# Mutating a minibinder against the RlmD TRAM domain

The target was the TRAM domain of the 23S rRNA (uracil(1939)-C(5))-methyltransferase RlmD from Burkholderia thailandensis.

Target sequence: ASHAGAATDRAPVLDIDSLDMEARGVGRAVDENGEPGKVIFVEGALPGERVTYSSFRRKPTYEQAQVVD

Starting minibinder: MSKRQLKELKVLLKMAEAVQNGDKKTFDKYYKKMMKLPIYEKLYKDLYKKGDKFKRFSKRIARDGGRNNKRFIKKIKRAIKEAQ

Every structure described here, and every gain, loss or lack of change in binding, was computed rather than measured.

## Around target Met21 and Glu43

The first candidate was I39K, at a binder loop position where isoleucine lay against target Met21. Computed binding went up slightly, and this became the parent sequence. Lys39 made no lasting contact, but binder Tyr40 gained a hydrogen bond to target Ser18 and contact with Asp20, so the benefit may have come from the loop resettling.

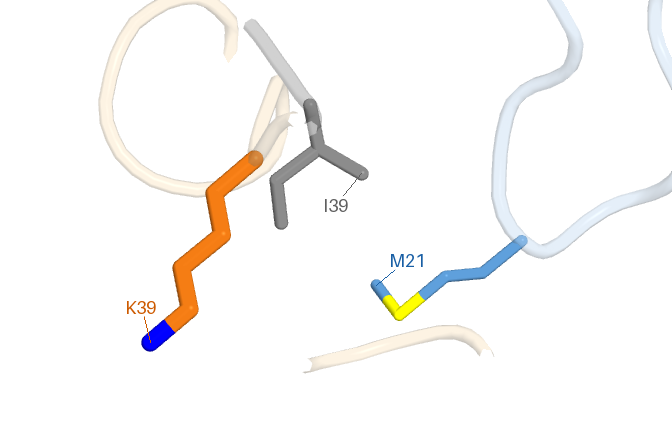
I39K beside target Met21, with the old side chain gray, the new one orange and the target blue. The close-ups each come from a single predicted structure, whose polar contacts are dashed; the text follows the consensus of the predictions, so the two can differ.

R60K changed a helix 3 arginine that hydrogen-bonded to the target's Glu22 backbone and formed a salt bridge with Glu43. Predicted affinity stayed about the same, and Arg60 was kept. Lysine preserved both interactions, suggesting that either positive side chain suits this acidic patch.

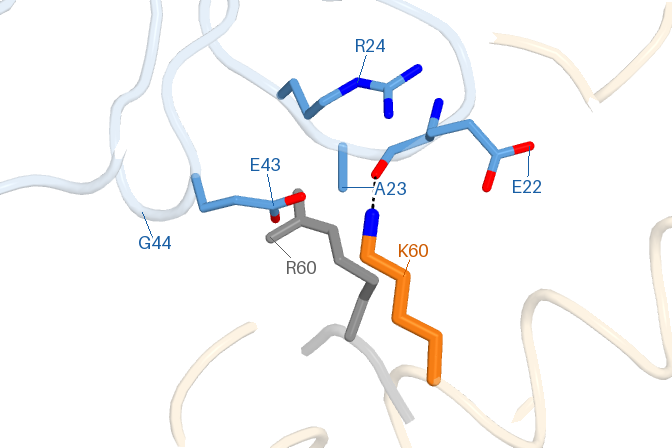
R60K with target Glu22, Arg24 and Glu43.

M34K/Y40N/K75H altered three binder sites. Met34 had touched target Met21, Tyr40 had met Ser18, Asp20, Val26 and Phe41, and Lys75 had engaged Gly44, Leu46 and Glu49. The combination was predicted to weaken binding greatly and was dropped. The binder could not be placed reliably on the target. Lost nonpolar packing is a plausible cause, but no single mutation can be blamed.

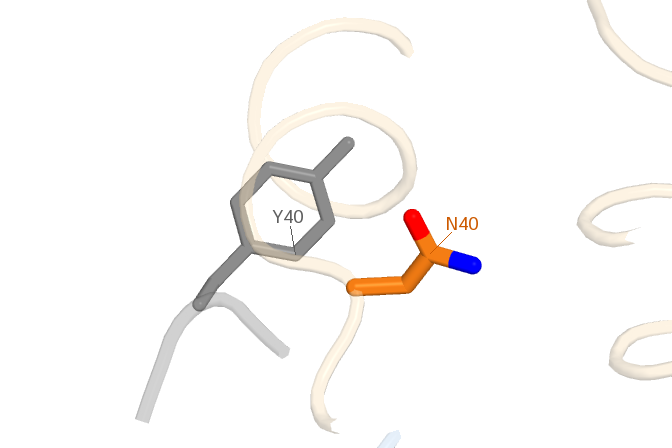
Y40N, with the old binder overlaid on the new pose.

## The loop at target Arg24 and Tyr62

L47S shortened a binder loop leucine that rested against target Arg24, Phe41, Tyr62 and Gln64 and made a backbone hydrogen bond to Arg24. Computed binding was essentially unchanged, so the parent sequence stood. Serine kept the backbone bond and the Tyr62 contact while adding hydrogen bonds to Arg24 and Gln64, which perhaps offset the lost packing.

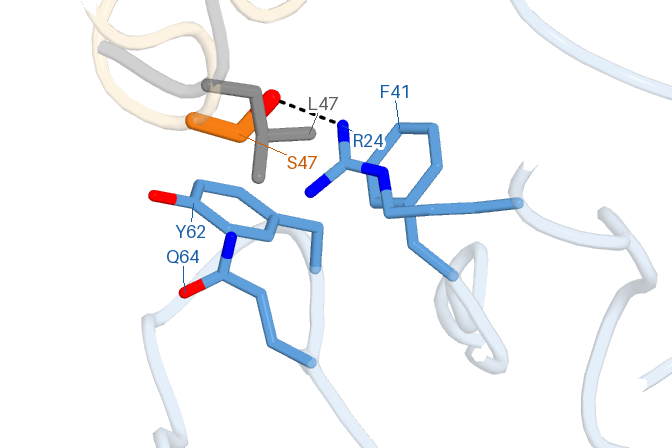
L47S among target Arg24, Phe41, Tyr62 and Gln64.

L47W put a larger side chain among the same four target residues. It was expected to reduce affinity, and Leu47 stayed. Tryptophan still reached Arg24, Phe41 and Tyr62 but lost Gln64 and the backbone hydrogen bond, while binder Tyr31 and Met34 left target Met21. The bulky ring probably disturbed how the binder sat.

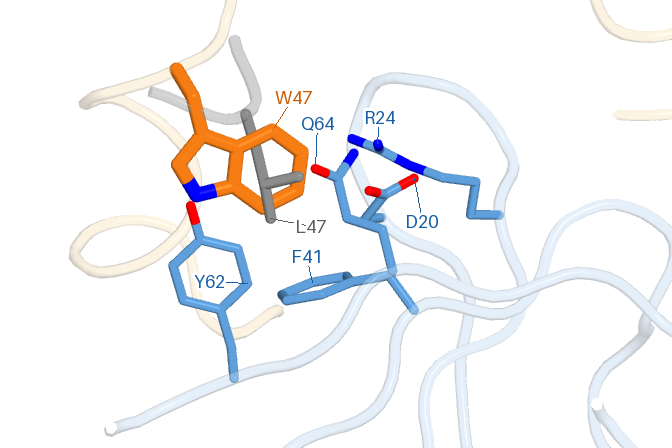
L47W among target Asp20, Arg24, Phe41, Tyr62 and Gln64.

## Helices facing target Met21 and Ala23

M34I replaced the helix 2 methionine that leaned on target Met21. Computed binding went down sharply, and the mutation was discarded. Ile34 held no consistent contact and the binder shifted, with its Arg4 and Gln5 losing their bonds to target Asp17. A shorter, branched side chain may lack methionine's flexible reach, despite also being nonpolar.

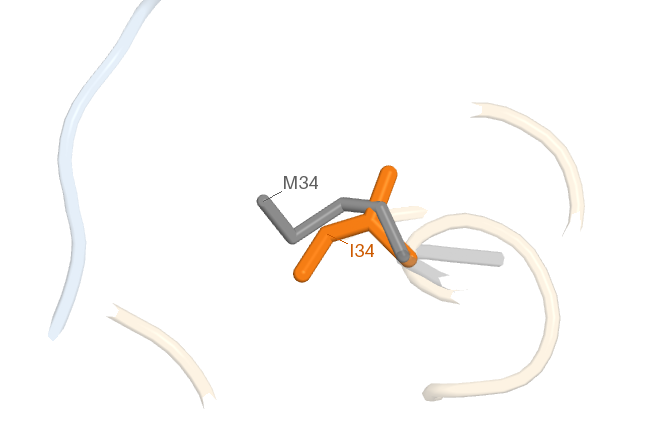
M34I, with the old binder overlaid on the new pose.

F57W enlarged a helix 3 ring that touched target Ala23. This candidate was predicted to bind more tightly and became the parent sequence. Trp57 still touched only Ala23, but binder Lys53 gained a salt bridge to target Glu22, and binder Tyr31 a hydrogen bond to the Met21 backbone. These indirect gains may have outweighed the bonds lost at target Asp17.

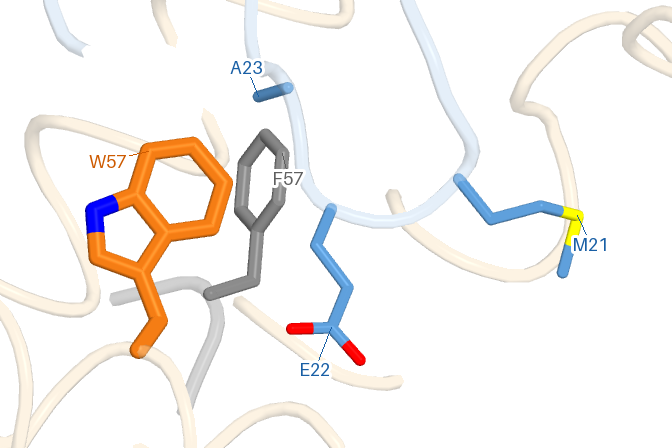
F57W beside target Met21, Glu22 and Ala23.

## The target's Gly44 to Glu49 stretch and other contacts

K75R exchanged a helix 4 lysine that hydrogen-bonded to the target's Gly44 backbone, lay along Leu46 and Glu49, and paired with the Glu49 charge. It was predicted to weaken binding and was not kept. Arginine retained all of this except the packing against Glu49. Elsewhere, bonds to target Asp17 returned while binder Tyr31 lost its bond to Met21, so the contacts offered no clear explanation.

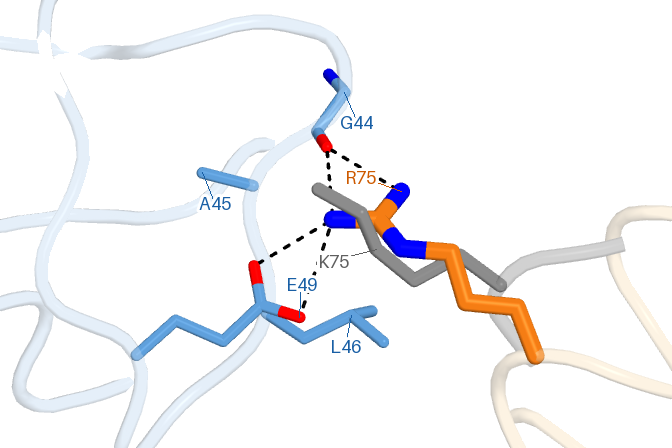
K75R with target Gly44, Ala45, Leu46 and Glu49.

W57F/D64L/K75R combined that exchange with a return to phenylalanine against target Ala23 and the replacement of binder Asp64, which had no stable partner. Computed binding went down, leaving the parent sequence in place. Phe57 kept the Ala23 contact, Leu64 only grazed the target, and the Tyr31 and Lys53 bonds gained with tryptophan disappeared. Those losses may have mattered, though the mutations' shares were unclear.

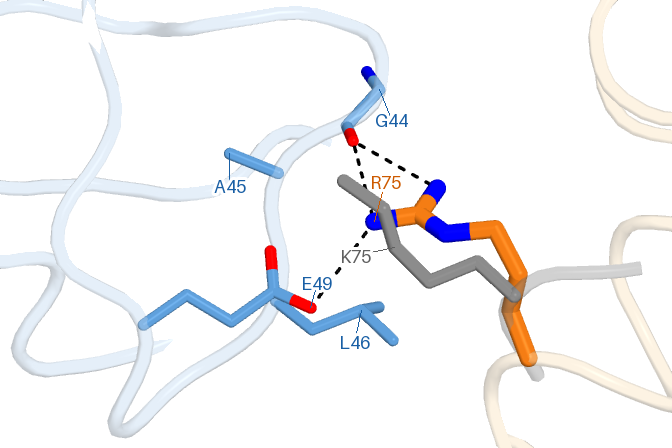
K75R within W57F/D64L/K75R, near target Gly44, Leu46 and Glu49.

Y31A/L47H removed the binder tyrosine bonded to target Met21 and the leucine nestled among target Arg24, Phe41, Tyr62 and Gln64. The pair was expected to reduce affinity greatly and was rejected. Ala31 lost contact, His47 merely brushed target Glu22, and the binder moved, pulling its Tyr40 off Ser18, Val26 and Phe41. Changing two packing sites together probably unseated it.

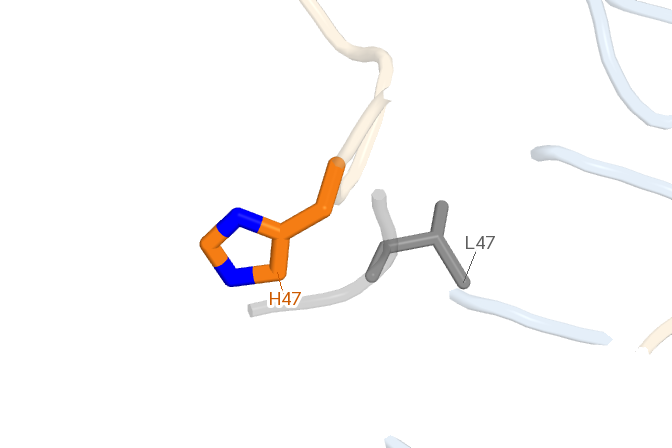
L47H, with the old binder overlaid on the new pose.

D64L/K75R left Trp57 in place while replacing the unengaged Asp64 and the lysine paired with target Glu49. This candidate was predicted to bind more weakly and was set aside. Leu64 skimmed target Glu43 and Gly44, and the other changes largely resembled those of K75R alone, so leucine apparently added too little to compensate.

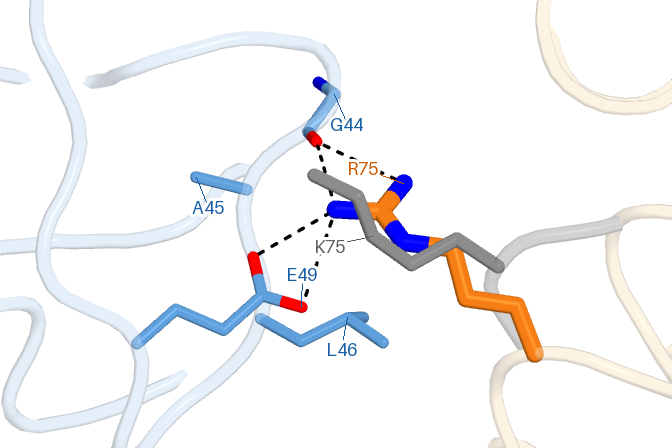
K75R within D64L/K75R, near target Gly44, Leu46 and Glu49.

V19S/P38A/K75R joined the same lysine exchange to mutations at binder Val19 in helix 1, which had no regular target contact, and Pro38 in helix 2, which just reached target Leu19. Computed binding went up, and all three entered the parent sequence. Ser19 remained unengaged, Ala38 met target Asp20, and Arg75 contacted Gly44, Leu46 and Glu49. Since K75R alone had been unfavorable, the gain probably depended on one or both of its companions. Removing proline might have let helix 2 settle better.

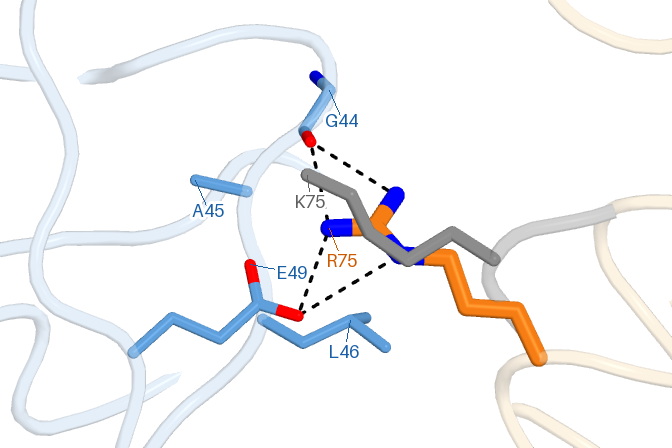
K75R within V19S/P38A/K75R, near target Gly44, Leu46 and Glu49.

## The binder's N-terminus and helix 3

M1E placed an acid at the binder's first position, where methionine lightly touched target Pro47 and Gly48. It was predicted to weaken binding greatly, so Met1 remained. Glu1 found no lasting partner, and binder Tyr40 traded target Ser18 and Asp20 for Asp17 and Val39. Repulsion from the target's acidic residues is possible, but the small local change did not explain so large an effect.

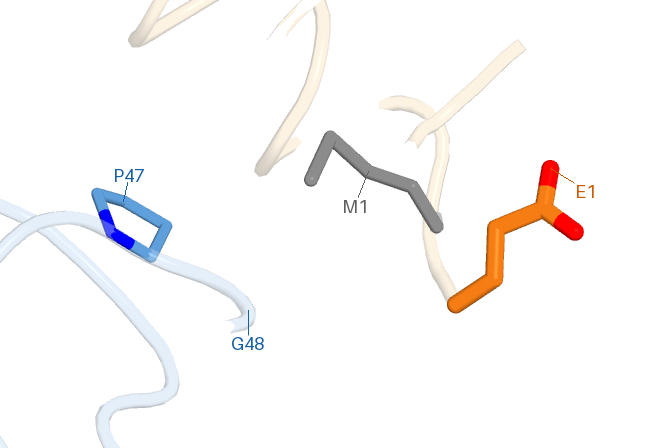
M1E near target Pro47 and Gly48.

W57F/D64L revisited the binder tryptophan against target Ala23 and the unpartnered Asp64. The pair was expected to enhance affinity slightly and was carried forward. Phe57 contacted target Glu22 and Ala23, and Leu64 now sat against Gly44, perhaps giving helix 3 a closer fit. With Arg75, these same mutations had been unfavorable before Ser19 and Ala38 arrived, suggesting that their value depended on the surrounding sequence.

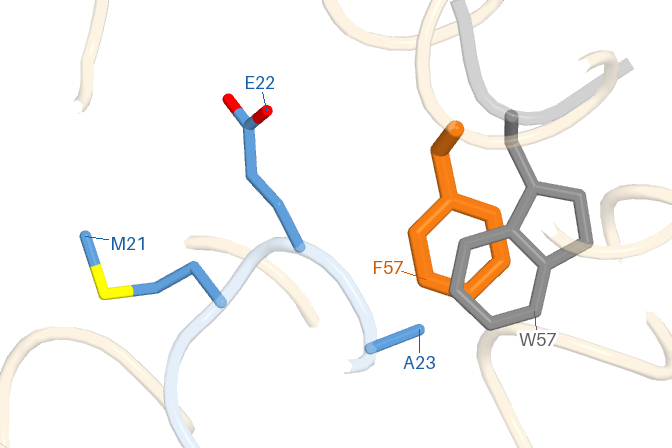
W57F beside target Met21, Glu22 and Ala23.

## The interface as a whole

The best design carried V19S/P38A/I39K/D64L/K75R and was predicted to bind far more tightly than the starting minibinder, with a confidently modelled interface.

Its sequence: MSKRQLKELKVLLKMAEASQNGDKKTFDKYYKKMMKLAKYEKLYKDLYKKGDKFKRFSKRIARLGGRNNKRFIKRIKRAIKEAQ

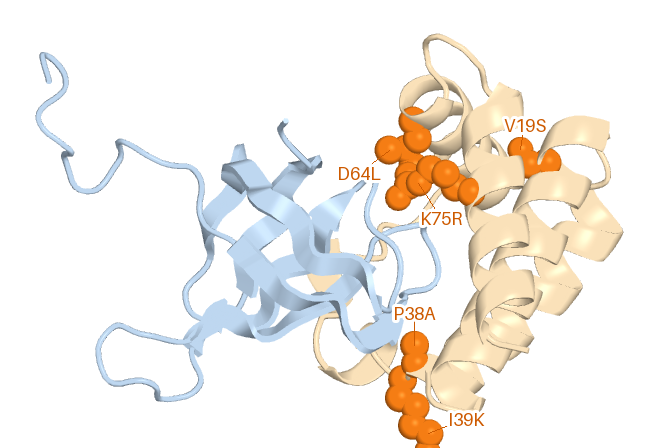
The final complex, with the target pale blue, the binder pale orange and side chains that differ from the start as orange spheres.

The predictions favored a binder that surrounds the target's Leu19 to Ala23 stretch with nonpolar and aromatic side chains, here Leu12, Tyr31, Met34, Met35, Tyr48 and either phenylalanine or tryptophan at 57. In the binder loop, Tyr40 supplied both a hydrogen bond to target Ser18 and a ring against Val26 and Phe41, while position 47 accepted leucine or serine.

Positive side chains matched the target's acids: arginine or lysine at binder position 60 for Glu43, and at 75 for Glu49, where arginine was favored only in combination. Ser19, Ala38 and Leu64 likewise earned their places only alongside other mutations.

The predictions argued against isoleucine at binder position 34, tryptophan at 47 and glutamate at 1, and against replacing several packing residues at once with small or polar ones.